Tuning a minibinder against a Burkholderiaceae phage protein

The target is a phage protein from Burkholderiaceae, or possibly one domain of it. Its binding site spans helices, strands and loops, mixing aromatic and other nonpolar side chains with charged ones, most of them acidic.

The target sequence: MSLTSLQAEHVAKVYPECRAEMTGYLKGSAQVVIYRQDECGDDVPPYAIRVEGTDFWIDCCATPEDARKRAEMLGLMVLKVQG

The starting design, a helical minibinder of 94 residues: LSPEESLELAVRLYAELREAVARGDRRRAERKKAELRELSAYMMAEIKAKNPEAYQRARKPAMMFHWFLENAGAISVKSQERLVRKIVAQMLVQ

Predicted complex (target, then binder):
Amino acid sequence: MSLTSLQAEHVAKVYPECRAEMTGYLKGSAQVVIYRQDECGDDVPPYAIRVEGTDFWIDCCATPEDARKRAEMLGLMVLKVQG
Amino acid sequence: LSPEESLELAVRLYAELREAVARGDRRRAERKKAELRELSAYMMAEIKAKNPEAYQRARKPAMMFHWFLENAGAISVKSQERLVRKIVAQMLVQ
């Protein structure tokens, strides 16, 4: 399956050596978990998206609702929201 | 460059990127993004050469660093230096 325009825009913005892996997860409609990231305090959007069973970080958002919408816009399947 | 020098350079370049964005200087902003991308690639290559397992763990903070590059105009000015410093430190401590 080819990437949508939104997915392709996302891949273009990631750390280059992770682009192939990101592309694979997006094309495969990977299952993801939304979790609270606290590495940088309140200045970073606190709700991150990672691939289930891995530490592969996809994106982060200000609210769990925005993170779910973002994951769905990227074609990902949200399994659960933690924290 | 030492890890400390790389960290301080990243913080300085990010502050310059933020200033360029705030002034509407799109061309300078794109140059600073390019410099930051090169610095990121340099740091990750050095980590990979010394410790491939540390490189794998550094990929998340590298992706976050690139997220900050692409979202420089959306983040509060007050926190930007502290934020970039924390992310780069996470890359280098792996």

Every structure and change in binding described here is computed, not measured.

In the starting model, the binder's third helix lies across the target's Val14, Tyr15, Cys18 and Trp57, while its fourth helix meets a target loop carrying Cys40, Asp43 and Val44. Each mutant is made from the best design so far and compared with it.

Would I75Y change how the binder holds the target? No, predicted binding is essentially the same, and the starting design stays. Ile75 sits in a binder loop and only grazes the target's Asp43. The larger tyrosine reaches target Pro45, and the binder's His66 and Trp67 pick up contacts, but its Ser79 and Leu83 lose some packing against the target loop. These gains and losses may cancel.

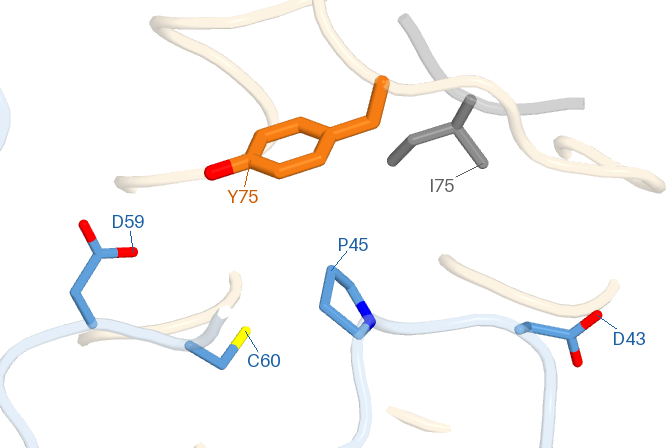
I75Y, with the old side chain in gray, the new one in orange, and the target's Asp43, Pro45, Asp59 and Cys60 in blue. In every panel, a dashed line is a polar contact in that particular model; the description keeps to bonds found in a majority of the models.

Is it true that the E70R mutant binds less tightly than the best design so far? Yes, it is predicted to, and it is dropped. Glu70, on the binder's third helix, rests against the target's Lys13. With arginine there, the binder cannot be placed reliably on the target. A likely reason is that a negative charge beside the lysine has become a repelling positive one.

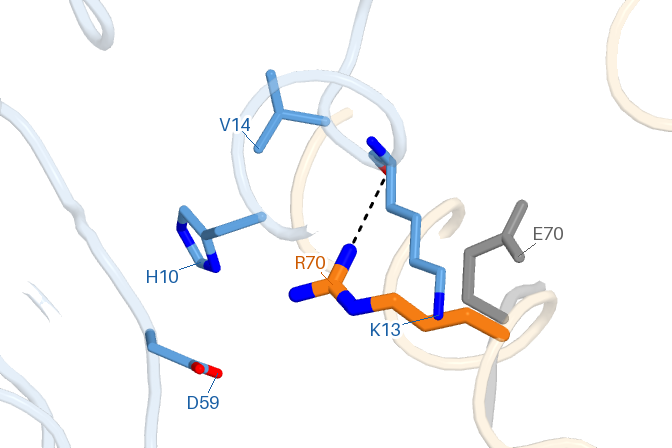
E70R beside the target's His10, Lys13, Val14 and Asp59.

Which direction does binding move with R59A? Sharply downward, by prediction, so arginine stays. On the binder's third helix, Arg59 lies against the target's Cys18 and forms a salt bridge with its Glu21. Alanine has neither the reach nor the charge for these jobs, and no dependable bound structure emerges. Because this replacement comes alone, the loss can be traced to this position.

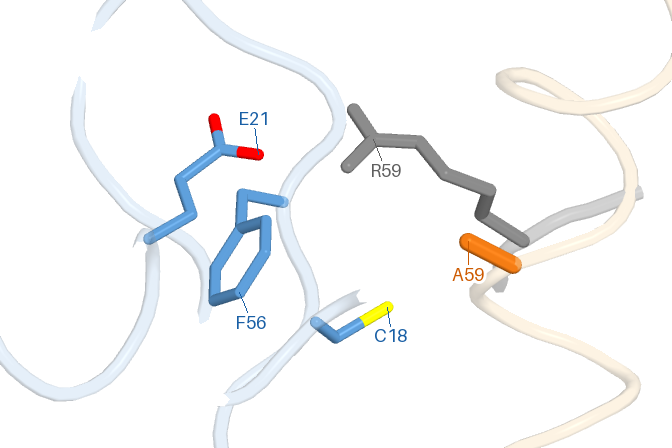
R59A with the target's Cys18, Glu21 and Phe56.

How does R59M/Q90M compare with the best design so far? Its predicted affinity falls short, and neither replacement is kept. The binder's Met59 still touches target Cys18 and adds Tyr15, but the salt bridge to Glu21 is gone, as is the hydrogen bond from binder Tyr55 to target Tyr15. On the binder's fourth helix, Met90 settles against the target's Glu39 and Cys40, where glutamine only brushed Glu39. The extra packing apparently cannot repay the lost polar bonds.

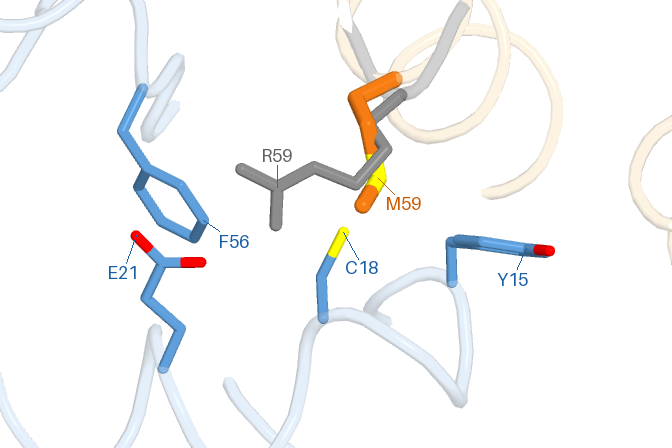
R59M among the target's Tyr15, Cys18, Glu21 and Phe56.

Is M64S/H66V/W67I harmful to binding? Yes, the predicted loss is large, and the mutant is set aside. On the binder's third helix, Met64 normally leans on target Trp57, and His66 covers target Val14 and Tyr15. Binder Trp67 fits against the target's Pro45, Trp57 and Cys60 while hydrogen bonding to its Asp59. The mutant yields no trustworthy complex. Smaller side chains probably leave this surface poorly covered, though no single replacement can be blamed.

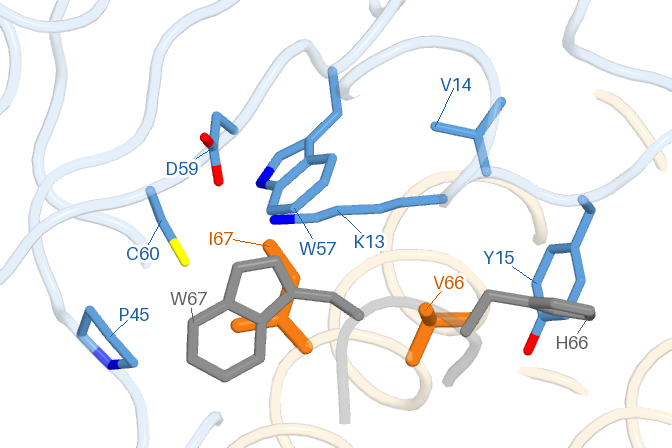
W67I and H66V with the target's Val14, Tyr15, Pro45, Trp57, Asp59 and Cys60.

Would M63V/W67K/E70Q make any difference to binding? Yes, it is computed to be far weaker, so the starting design stands. The binder's Met63 ordinarily nestles among the target's Val14, Cys18, Phe56 and Trp57. Valine shortens that reach, lysine brings a charge where the binder's Trp67 ring lay, and glutamine removes the negative charge beside target Lys13. Any of these could hurt, and the modelled complex is too uncertain to tell them apart.

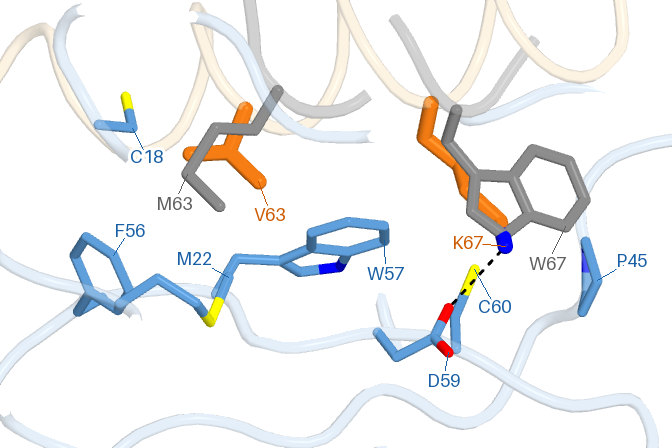
M63V and W67K with the target's Cys18, Met22, Pro45, Phe56, Trp57, Asp59 and Cys60.

Does the K48F/H66N/L83A mutant bind less tightly than the best design so far? No, predicted binding is roughly equal, and nothing is carried forward. On the binder's second helix, Lys48 only skims target Glu17, and phenylalanine finds no lasting partner. Binder Asn66 stays against target Tyr15 and hydrogen bonds to the backbone of Lys13. Binder Ala83 keeps target Asp43 but gives up leucine's contacts with Cys40 and Val44. The bond from binder Tyr55 to target Tyr15 also disappears. These positions seem tolerant, unless the new hydrogen bond is masking losses.

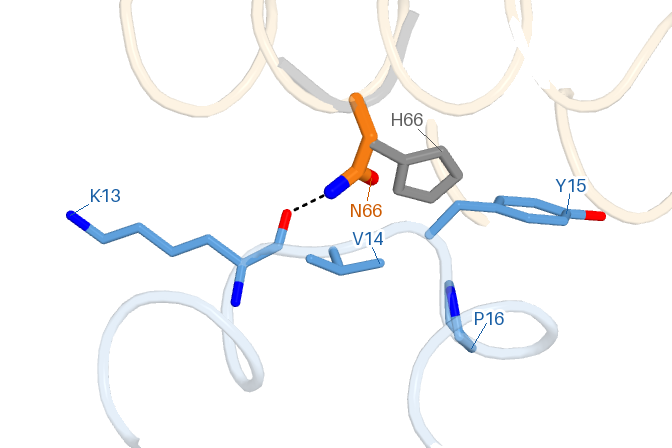
H66N beside the target's Lys13, Val14, Tyr15 and Pro16.

Which way does R59E/H66N move binding? Steeply downward in the prediction, and the pair is discarded. No convincing bound arrangement is found. Since the binder accepts Asn66 in the previous mutant, suspicion falls on Glu59, which would put a negative charge where arginine paired with the target's equally negative Glu21.

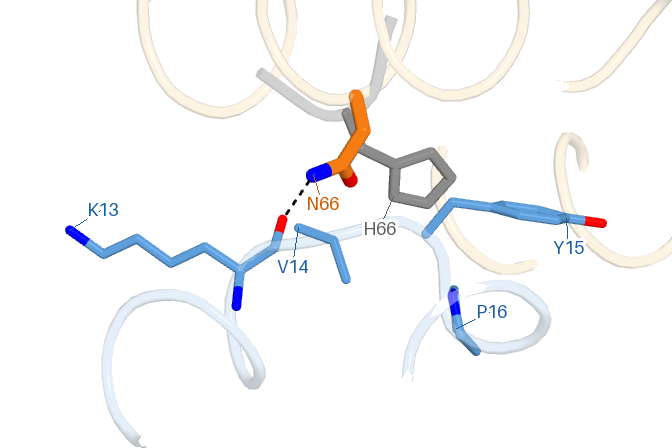
H66N with the target stretch from Lys13 to Pro16.

How does W67F measure up against the best design so far? It comes out ahead in predicted affinity and becomes the new best design so far. The binder's Phe67 stays against target Trp57 and Asp59, loses the hydrogen bond to the latter, and trades Pro45 and Cys60 for the target's His10 and Lys13. This suggests that an aromatic ring can serve here without donating a hydrogen bond.

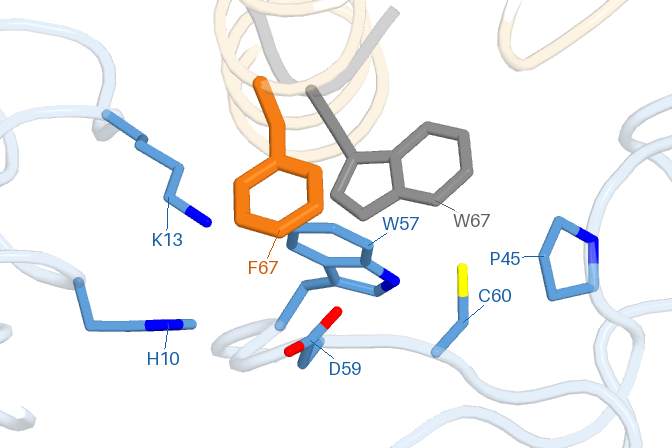
W67F among the target's His10, Lys13, Pro45, Trp57, Asp59 and Cys60.

Does M64I/F67G damage binding? Yes, heavily, according to the prediction, so the W67F design stays. The binder's Ile64 retains target Trp57 but loses methionine's contact with Cys40. Gly67, with no side chain, gives up everything the ring touched, and glycine also tends to loosen helices. The missing ring is the likelier cause, although the two replacements are not tested apart.

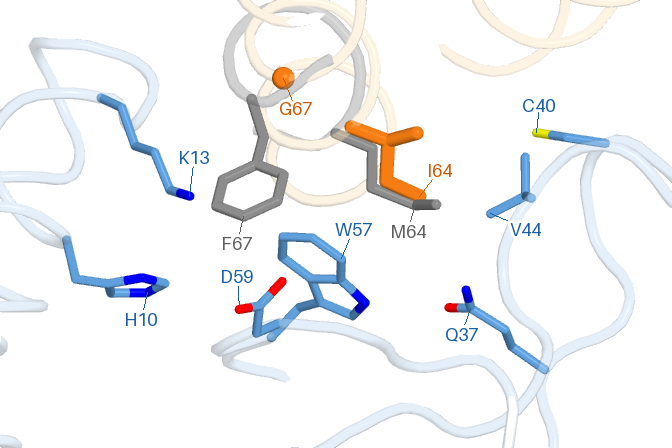
M64I and F67G with the target's His10, Lys13, Cys40, Trp57 and Asp59.

Would A22K/F67W/Q80F leave the binder holding the target any differently? Yes, more strongly by prediction, and all three replacements are carried forward. The restored Trp67 keeps phenylalanine's contacts with the target's His10, Lys13, Trp57 and Asp59, and regains the hydrogen bond to Asp59. Binder Lys86 gains a salt bridge to target Glu39, and binder His66 reaches target Pro16. Positions 22 and 80, on the binder's first and fourth helices, have no regular contact with the target before or after. They may act indirectly, and since phenylalanine beat tryptophan earlier, tryptophan cannot simply take the credit.

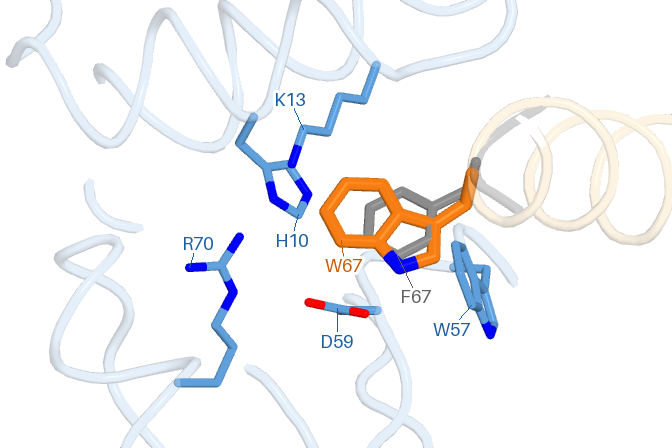
F67W with the target's His10, Lys13, Trp57, Asp59 and Arg70.

Is it true that K48F/E70M loosens binding? Yes, the computed drop is large, and both replacements are left behind. Binder Phe48 again finds no stable partner, losing lysine's faint touch on target Glu17. Binder Met70 still lies against target Lys13, but without a complementary charge. The binder's Asn71 gains a hydrogen bond to that lysine, while its Tyr55 and Met63 lose contacts with target Tyr15. As K48F appeared earlier in a neutral mutant, losing the glutamate is the more plausible cause.

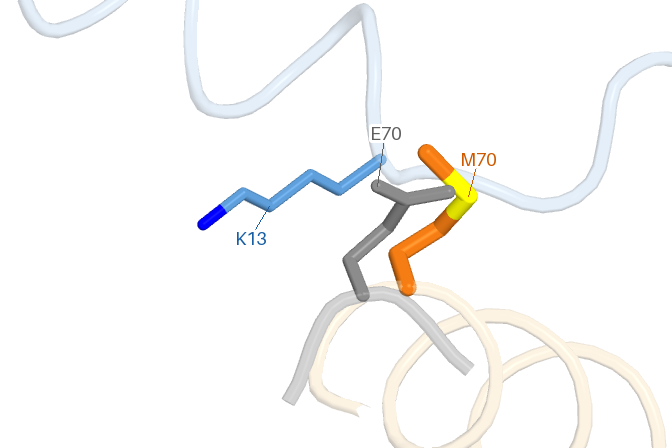
E70M next to the target's Lys13.

Where does binding go with M44F/H66V/F68L? Downward, in the prediction, so the best design so far is unchanged. On the binder's second helix, Phe44 meets target Tyr15 as methionine did. Binder Val66 keeps Tyr15 but loses target Pro16, and Leu68 gives up phenylalanine's hold on the target's Val44 and Pro45. The binder's Met63 also leaves Tyr15, and its Tyr55 switches its hydrogen bond to target Glu17. Poorer coverage around Tyr15 may outweigh a salt bridge gained between binder Lys60 and target Glu39.

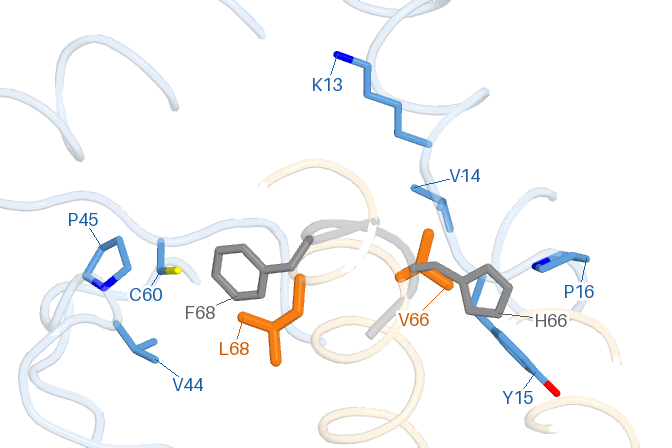
H66V and F68L with the target's Val14, Tyr15, Pro16, Val44 and Pro45.

How does R59M/E70K fare against the best design so far? It trails in predicted affinity and is not kept. Binder Met59 again touches the target's Tyr15 and Cys18 at the cost of the Glu21 salt bridge. Binder Lys70 remains against target Lys13, now bringing like charges together, and binder Trp67 shifts from the target's His10 and Lys13 toward Pro45 and Cys60. Both replaced positions keep contact but lose charge matching, which probably explains the decline.

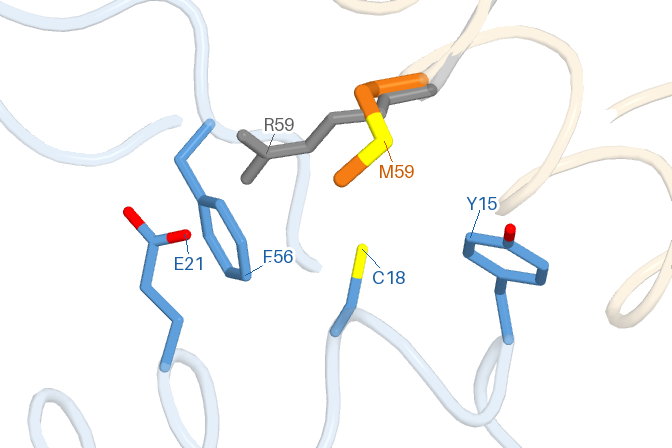
R59M beside the target's Tyr15, Cys18, Glu21 and Phe56.

Is S6A/F68I detrimental to binding? No, it is predicted to help, and this mutant becomes the best design so far. Position 6, on the binder's first helix, has no persistent target contact either way, and Ile68 loses phenylalanine's packing with target Val44 and Pro45. Elsewhere, binder Lys60 gains a salt bridge to target Glu39, and binder Trp67 moves toward target Pro45 and Cys60. Both shifts also occur in losing mutants, so the contacts do not explain the gain. Alanine may stabilize its helix, but that is conjecture.

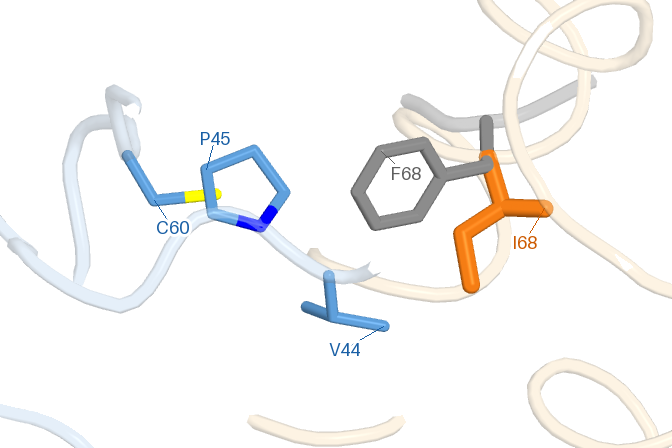
F68I with the target's Val44, Pro45 and Cys60.

Would L83H alter binding? No, it is expected to stay about level, and leucine is retained. On the binder's fourth helix, histidine rests against target Cys40 as leucine did and adds a hydrogen bond to its backbone. Meanwhile, target Glu39 gains a contact with binder Arg82 but loses its salt bridge to Lys60 and its packing with Lys86, apparently an even trade.

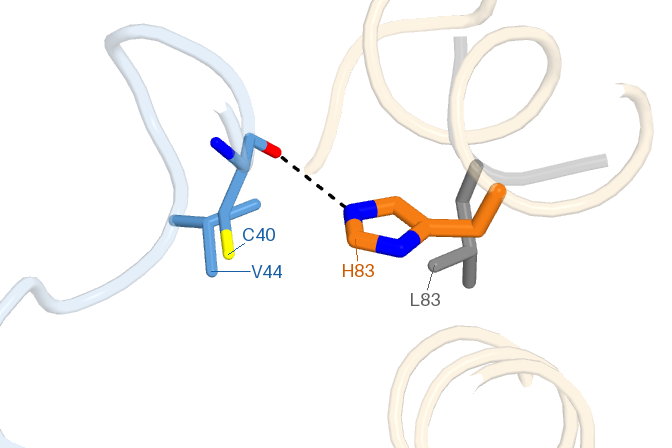
L83H beside the target's Cys40 and Val44.

The best design overall carries S6A/A22K/F68I/Q80F, with position 67 back at tryptophan. It is predicted to bind far better than the start, with a confidently modelled interface. None of its four new side chains touches the target consistently, so their benefit is presumably indirect.

The final sequence: LSPEEALELAVRLYAELREAVKRGDRRRAERKKAELRELSAYMMAEIKAKNPEAYQRARKPAMMFHWILENAGAISVKSFERLVRKIVAQMLVQ

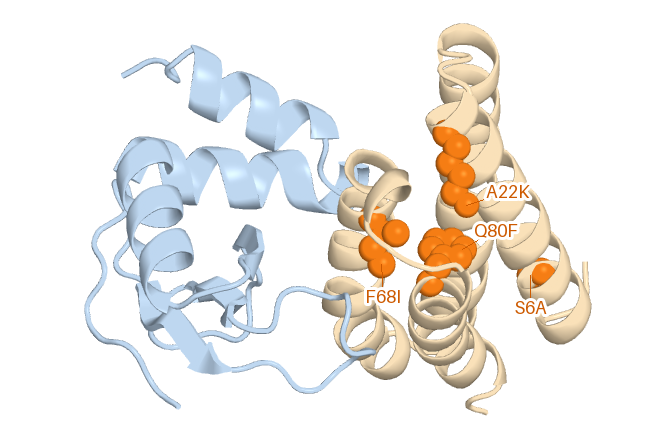
The whole final complex, with the target in pale blue, the binder in pale orange, and side chains that differ from the start as orange spheres.

What does this target want from a binder? The predictions favor a helix with a large nonpolar center and matched charges on either side. The binder's Met63 and Met64 cover the surface around target Trp57, though they are only ever replaced alongside other residues. Binder position 67 does best with an aromatic ring, either tryptophan or phenylalanine. Around this center, the favored pairings are binder Arg59 with target Glu21 and binder Glu70 with target Lys13. The final model also pairs binder Lys60 with target Glu39, surrounds target Tyr15 with the binder's Met44, Tyr55, Ala62 and His66, and hydrogen bonds binder Ser76 and Ser79 to target Asp43.

The predictions leave room for variation at binder positions 68, 75 and 83. They argue against neutralizing or reversing the charges at 59 and 70, and against stripping bulk from the center of the third helix, particularly in combinations that remove the ring at 67.